Researcher: The surface this nanobody covers is a mostly helical patch of an M1 family aminopeptidase from Deinococcus, with glutamates set among aromatic side chains.

The target sequence is: MTPANWQDIWLSEGFATYFEDLWVARDAASLKQRVLTRLNKAQASRMPAPYVTLRHDLFAPRVYQRGALVLHALRATVGDAAFQRFLRGYYQRFAYKNVSTPDFIRAAAELTGKPSVTLMLQRWIYDAVMPPFPKS

The starting binder is: EVQLVESGGGQVETGGSLRLSCQASGSNLGILLMAWFRQRPGKEREFVATIRMRTGSTTYGSSVKGRFTISRDNAKSTVYLQMNSLKPEDTAVYYCYAMIFLIGSWGQGTQVTVSS

This is the structural model for those sequences.
């Protein structure tokens, strides 16, 4: 499973950063604090959207930091059970295939059973101003 | 499919050092990161260190930060774990892990034993 276009690089690096957050955190409270730290830094720096439009941004903080936050926001929005169903179905659907940002958004809405995540993900992935983090 | 081979384990006294190696091989090595995990006797597998293969950025578990260093050699698809100031609680089977997107591959593990 690889990004379909270079602009979709956040799909690979955002997922990697998301799982790294889970590995480093020892418990739910530590994970919450780690996510809050990432949110605060992204807001303070007015970090741009993870979807890249300039090649020199391919490995900029926006890809990793905002990219991981998209996944944390999705999990907070749909809950852990739905998020785990999404991960399993996403892997099964796209294993060893190219994946675009629209493919990811479509899969998330379908596999979570929550069509409302389409607009939420579009804002998180494309909007220059980071949306508010979902209340859980 | 990615195959991972660990080496460099063994016995060492408290305060000593060891260097672990993990070489990845396979037909398509688009590896995003490689990592070390360990499983101490009677404990669950725990995160030790990770390195992003493209950027070299590293992250460490709190119990090893300052004592262990992960590094990479992209030409050889290999990562290393330099373990210094070893303690008896570092005794574990150390596992190499590689991530290709959501697909993770594990090595067979290498035993590290730190004697008092």
């Amino acid at each position: 499973m690889t990004p379909a276009n270079w602009q979709d690089i956040w799909l690979s690096e955002g997922f990697a950063t998301y799982f790294e957050d889970l590995w480093v955190a020892r418990d739910a409270a530590s994970l919450k604090q780690r996510v809050l730290t990432r949110l605060n830094k992204a807001q303070a720096s007015r970090m741009p959207a993870p979807y890249v439009t300039l090649r020199h941004d391919l490995f900029a903080p926006r890809v990793y930091q905002r990219g991981a936050l998209v996944l944390h926001a999705l999990r907070a929005t749909v809950g852990d059970a739905a998020f785990q169903r999404f991960l399993r179905g996403y892997y099964q659907r796209f294993a060893y295939k190219n994946v675009s940002t629209p493919d990811f958004i479509r899969a998330a809405a379908e596999l979570t059973g929550k069509p409302s995540v389409t607009l939420m993900l579009q804002r998180w992935i494309y909007d220059a101003v980071m949306p508010p983090f979902p209340k859980s | 499919e990615v195959q991972l081979v660990e080496s460099g384990g063994g016995q060492v006294e408290t305060g000593g050092s060891l260097r672990l190696s993990c070489q990845a091989s396979g037909s398509n090595l688009g590896i995003l990161l490689m990592a070390w995990f360990r499983q101490r006797p009677g404990k669950e597998r725990e995160f030790v260190a990770t390195i992003r293969m493209r950027t070299g950025s590293t992250t460490y578990g709190s119990s090893v930060k300052g004592r262990f260093t992960i590094s990479r050699d992209n030409a050889k698809s290999t990562v290393y774990l330099q373990m210094n100031s070893l303690k008896p609680e570092d005794t574990a089977v150390y596992y190499c892990y590689a991530m290709i997107f959501l697909i993770g591959s594990w090595g067979q593990g290498t035993q590290v034993t730190v004697s008092s």

Modeller: Every structure and outcome here is a computed prediction, with no assay behind it. Numbering is sequential along each chain. The binder's CDR2 faces the target's Glu13, Glu20 and Phe59, its CDR3 covers a hydrophobic stretch including Phe15 and Phe19, and its framework rests on Trp23. Substitutions are always in the binder, and the residues they touch are the target's.

Researcher: The first round changes leucine 32 to lysine and isoleucine 103 to leucine. Leu32 touches Ser12, and Ile103 touches Tyr91 and Tyr96. Would binding suffer?

Modeller: Yes, predicted binding suffers, so the start remains the incumbent. Lys32 still meets Ser12 but gains no salt bridge, and Leu103 loses Tyr96. The binder's Ser62 also loses its hydrogen bond to Arg26. Either substitution could be responsible.

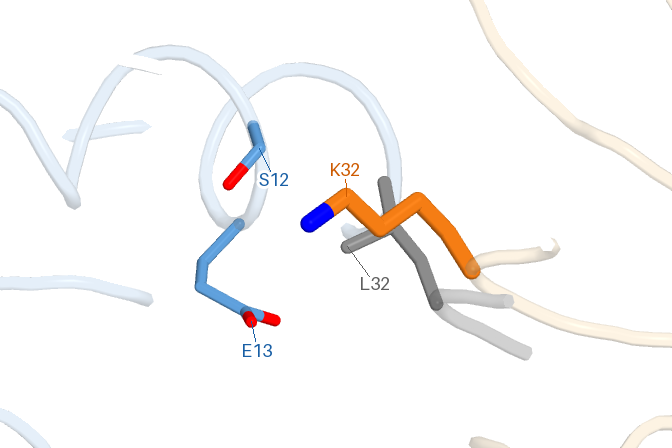
Leucine 32 to lysine near Ser12 and Glu13, with the old side chain gray, the new one orange and target residues blue. Here and below, any dashes link polar atoms that lie close in one sampled model; the text goes by what most predictions agree on, which may be fewer bonds.

Researcher: Do threonine 50 to serine and arginine 54 to serine make the binder less effective? Thr50 lies against Glu20, and Arg54 against Phe59.

Modeller: No, it is predicted to be more effective, and both carry forward. Ser50 hydrogen-bonds to Glu20, while Ser54 keeps Phe59 and bonds to Glu13 and Tyr64. The binder's Arg52 adds a bond to the Glu13 backbone. Small hydroxyl side chains probably let CDR2 settle against this acidic surface.

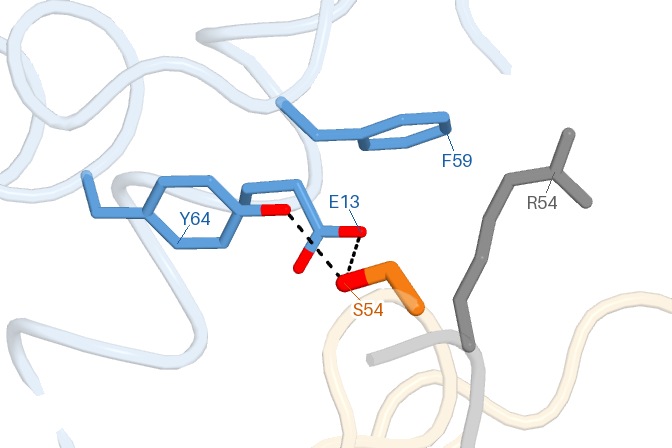
Arginine 54 to serine, with Glu13, Phe59 and Tyr64.

Researcher: Next come arginine 52 to glycine and leucine 102 to arginine. Arg52 forms salt bridges with Glu13 and Glu20 and a hydrogen bond with Thr17; Leu102 touches Phe15, Tyr90 and Tyr91. Is the hold reduced?

Modeller: Yes, the predicted hold is greatly reduced, and no reliable binding arrangement emerges. Removing the glutamates' partner and putting a charge among aromatic rings could each be costly.

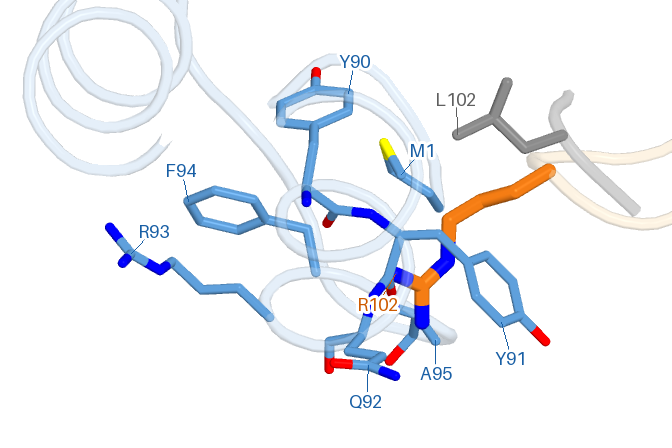
Leucine 102 to arginine, overlaid on the earlier design's pose near Met1, Tyr90 and Tyr91.

Researcher: Could threonine 55 to phenylalanine and phenylalanine 101 to methionine tighten the hold? Thr55 currently touches Tyr64, and Phe101 touches Met1.

Modeller: Yes, the predicted hold is tighter, and this becomes the incumbent. Phe55 lies against both Phe59 and Tyr64, and flexible Met101 reaches Tyr96 as well as Met1. The binder's Ser54 loses its hydrogen bonds, so the added hydrophobic contact seems to outweigh them, though the credit can't be divided.

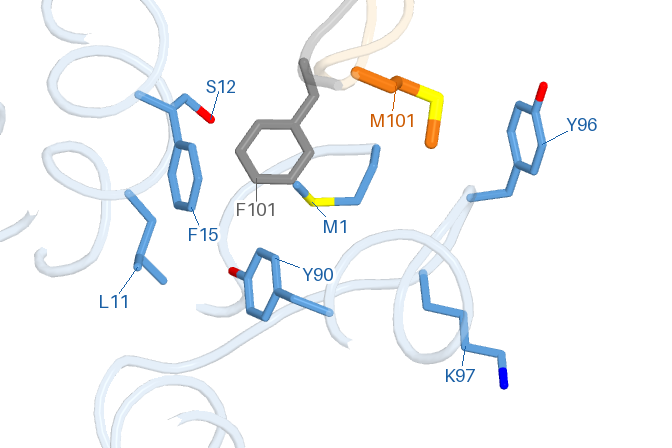
Phenylalanine 101 to methionine, with surrounding residues including Met1, Phe15 and Tyr96.

Researcher: Ser54 rests on Phe59, and Met99 on Ala16, Phe19 and Trp23. With serine 54 to threonine and methionine 99 to arginine, would binding suffer?

Modeller: Yes, severely in the prediction. Thr54 only grazes Glu13, and Arg99 keeps just Phe19. A charged group is probably ill suited to that nonpolar spot.

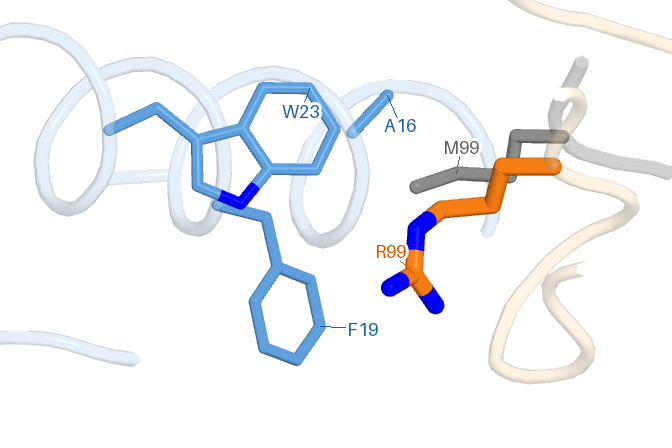
Methionine 99 to arginine, with Ala16, Phe19 and Trp23.

Researcher: Do phenylalanine 55 to threonine and leucine 102 to glycine make it less effective? Phe55 covers Phe59 and Tyr64, while Leu102 now touches Met1 and Phe15.

Modeller: Yes, far less effective, as modelled. Thr55 scarcely reaches Tyr64, and Gly102 only brushes Met1 and Tyr91. Stripping hydrophobic bulk from two loops likely explains it.

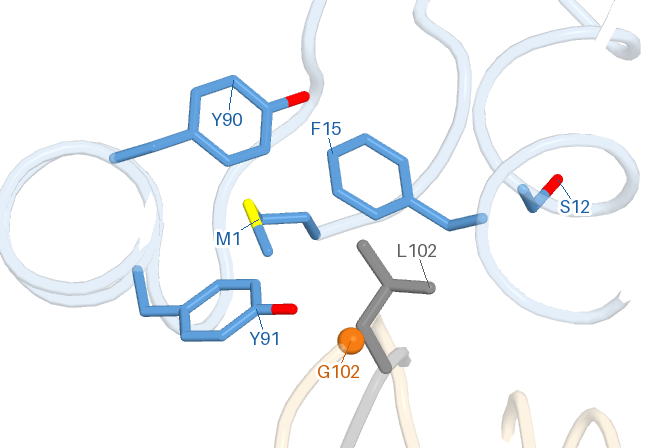
Leucine 102 to glycine, near Met1, Phe15, Tyr90 and Tyr91.

Researcher: Leu33 sits on Ala16, Glu20 and Trp23, beside Arg52 and its salt bridges. Do leucine 33 to tryptophan and arginine 52 to tyrosine reduce the hold?

Modeller: Yes, the predicted hold drops sharply, and the binder has no dependable placement. Tyrosine cannot replace the positive charge, and the large rings may crowd the helix.

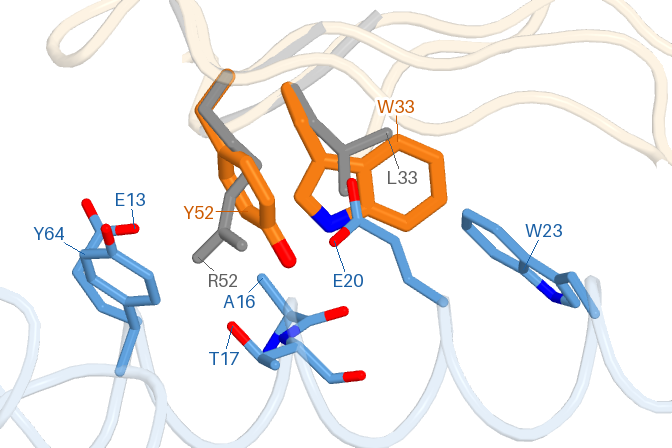
Arginine 52 to tyrosine and leucine 33 to tryptophan, overlaid on the earlier pose near Glu13, Glu20 and Trp23.

Researcher: Could phenylalanine 55 to arginine and tyrosine 97 to asparagine give a tighter hold? Phe55 spans Phe59 and Tyr64, and the binder's Tyr97 leans on Trp23.

Modeller: No, a much looser one is predicted. Arg55 keeps only Phe59, and Asn97 hardly meets Trp23. A new salt bridge from the binder's Glu46 to Arg26 apparently cannot repay the lost aromatic packing.

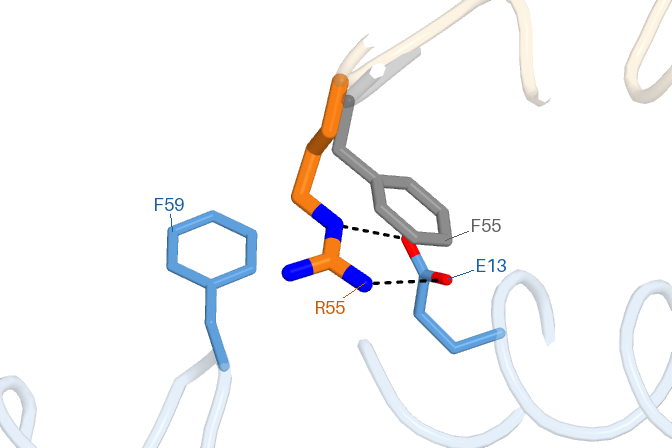
Phenylalanine 55 to arginine near Glu13 and Phe59, with the old binder overlaid on the new pose.

Researcher: Would binding suffer with serine 54 to asparagine and leucine 102 to tyrosine? Ser54 touches Phe59, and Leu102 touches Met1 and Phe15.

Modeller: Yes, it is expected to suffer. Asn54 keeps Phe59 and hydrogen-bonds to Glu13, but Tyr102 trades Phe15 for Tyr91, and the binder's Met101 loses Tyr96. The ring may fit less well than leucine.

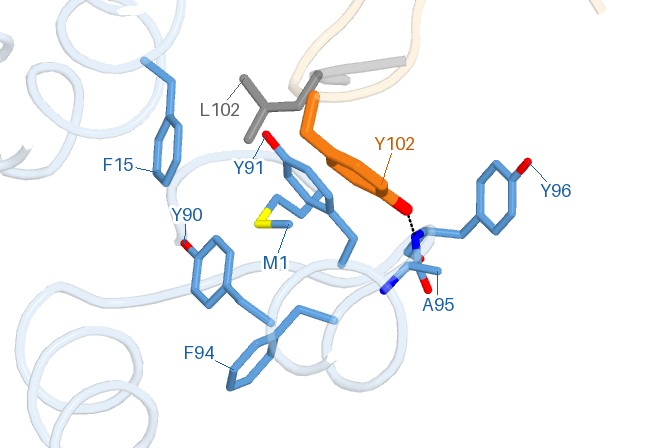
Leucine 102 to tyrosine, near Met1, Phe15, Tyr91 and Tyr96.

Researcher: This round pairs phenylalanine 55 to threonine with isoleucine 103 to glycine, at the contacts with Phe59 and Tyr64 and with Tyr96, respectively. Is the binder less effective?

Modeller: Yes, less effective in the prediction. Thr55 keeps only Tyr64 and Gly103 makes no lasting contact, although the binder's Ser54 regains its hydrogen bonds. The loss is smaller than when Thr55 accompanies Gly102, suggesting that Leu102 matters more than Ile103.

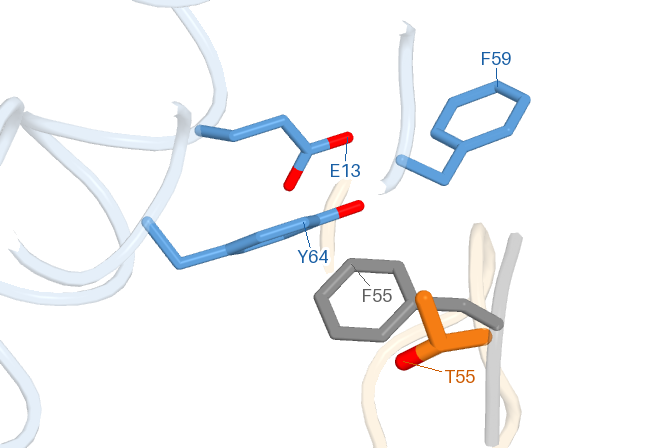
Phenylalanine 55 to threonine, with Glu13, Phe59 and Tyr64.

Researcher: Met99 contacts Ala16, Phe19 and Trp23, and Met101 contacts Met1 and Tyr96. Do methionine 99 to valine and methionine 101 to isoleucine reduce the hold?

Modeller: Yes, the computed hold is much weaker, with no trustworthy pose. Both replacements are hydrophobic, but these shorter, branched side chains may lack methionine's reach and flexibility.

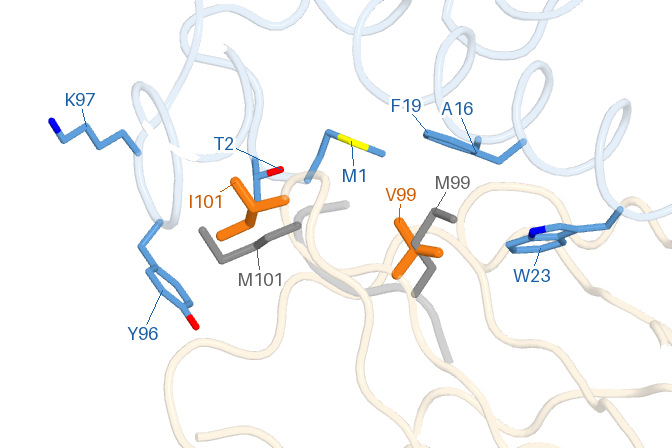
Methionine 101 to isoleucine and methionine 99 to valine, near Met1, Phe19, Trp23 and Tyr96.

Researcher: Could serine 50 to threonine and methionine 99 to glycine tighten it? Ser50 bonds to Glu20, and Met99 covers Ala16, Phe19 and Trp23.

Modeller: No, the predicted hold is far looser. Thr50 touches Glu20 without the hydrogen bond, and Gly99 has no stable contact. The binder's Leu102 picks up Phe19 and Leu87, but that seemingly cannot make up for the gap.

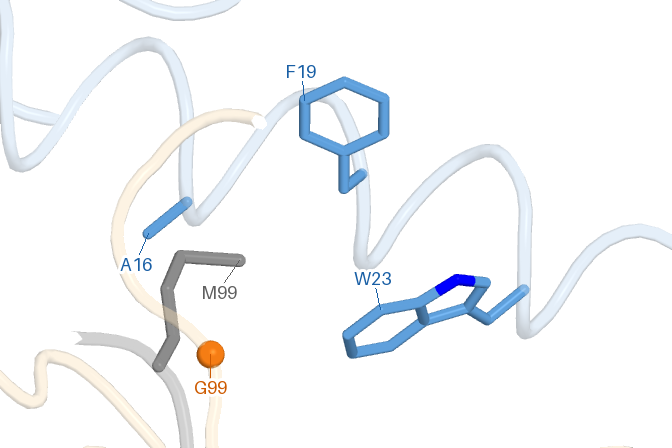
Methionine 99 to glycine, with Ala16, Phe19 and Trp23.

Researcher: Leu32 touches Ser12, and Tyr97 touches Trp23. With leucine 32 to tyrosine and tyrosine 97 to tryptophan, would binding suffer?

Modeller: Yes, predicted binding suffers greatly. Both keep their partners, and Tyr32 adds Pro3. However, the binder's Met99 loses Trp23 and its Arg52 loses the Glu13 backbone bond, so the extra bulk may displace more useful neighbours.

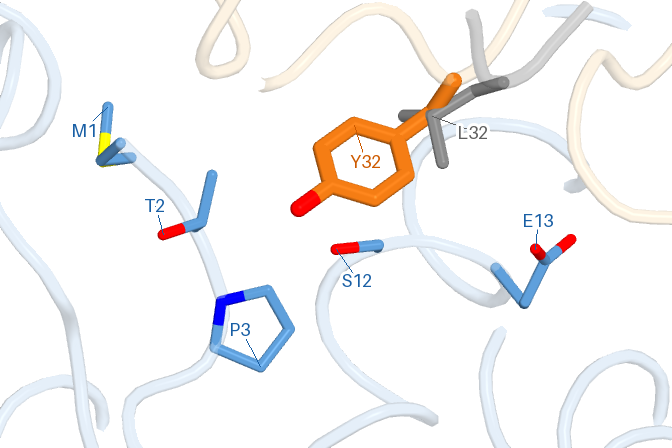
Leucine 32 to tyrosine, near Pro3, Ser12 and Glu13.

Researcher: Do leucine 33 to threonine and phenylalanine 55 to histidine make it less effective? Leu33 meets Ala16, Glu20 and Trp23; Phe55 meets Phe59 and Tyr64.

Modeller: Yes, it is modelled as less effective. Thr33 retains only Trp23, and His55 only Phe59. Hydrogen bonds appear elsewhere to Glu13 and Glu20, but again seem not to compensate for lost packing.

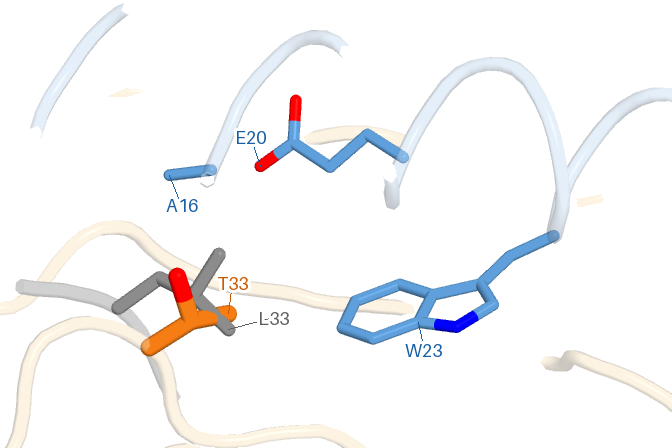
Leucine 33 to threonine, with Ala16, Glu20 and Trp23.

Researcher: Do leucine 33 to glutamate and arginine 52 to glycine reduce the hold? Leu33 lies on Ala16, Glu20 and Trp23, and Arg52 bridges Glu13 and Glu20.

Modeller: Yes, the predicted hold falls steeply, and no convincing complex forms. The pair removes a positive charge and adds a negative one beside Glu20, which probably causes repulsion.

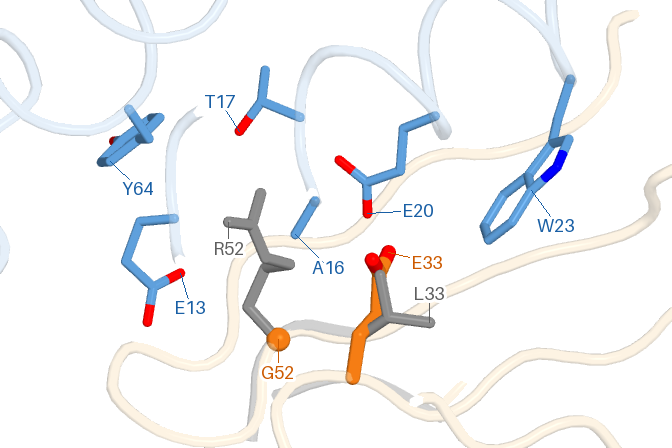
Arginine 52 to glycine and leucine 33 to glutamate, overlaid on the earlier pose near Glu13, Thr17 and Glu20.

Researcher: Which design is best overall?

Modeller: The incumbent from round four, carrying Ser50, Ser54, Phe55 and Met101. It is predicted to bind better than the start, with a confidently modelled interface.

Its sequence is: EVQLVESGGGQVETGGSLRLSCQASGSNLGILLMAWFRQRPGKEREFVASIRMSFGSTTYGSSVKGRFTISRDNAKSTVYLQMNSLKPEDTAVYYCYAMIMLIGSWGQGTQVTVSS

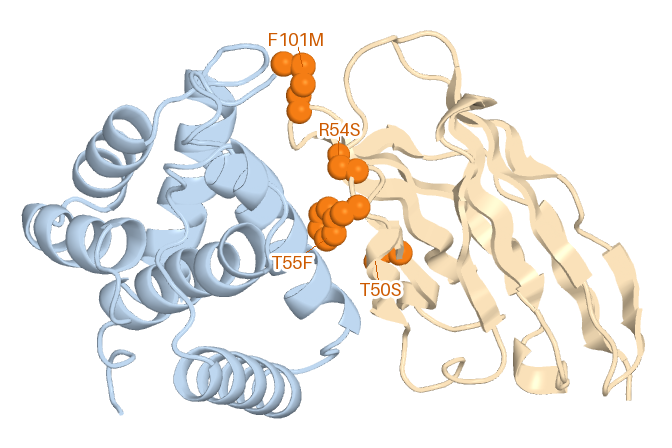
The whole final complex, with the target pale blue, the binder pale orange and side chains that differ from the start as orange spheres.

Researcher: What does this target want from a binder?

Modeller: The predictions favor a positive charge flanked by well-fitted hydrophobic side chains. The binder's Arg52 pairs with the target's Glu13 and Glu20, with small serines at binder positions 50 and 54 and Phe55 against the target's Phe59 and Tyr64. The binder's Leu33, Tyr97 and Met99 gather around the target's Trp23, along with framework Phe37 and Phe47. Its Met101, Leu102 and Ile103 cover the target's Met1, Phe15 and Tyr96.

The predictions disfavor replacing Arg52 or Met99, putting charge or glycine at the hydrophobic contacts, and adding larger rings at binder positions 32, 33, 97 or 102. Since the substitutions all come in pairs, each single-position preference remains an inference.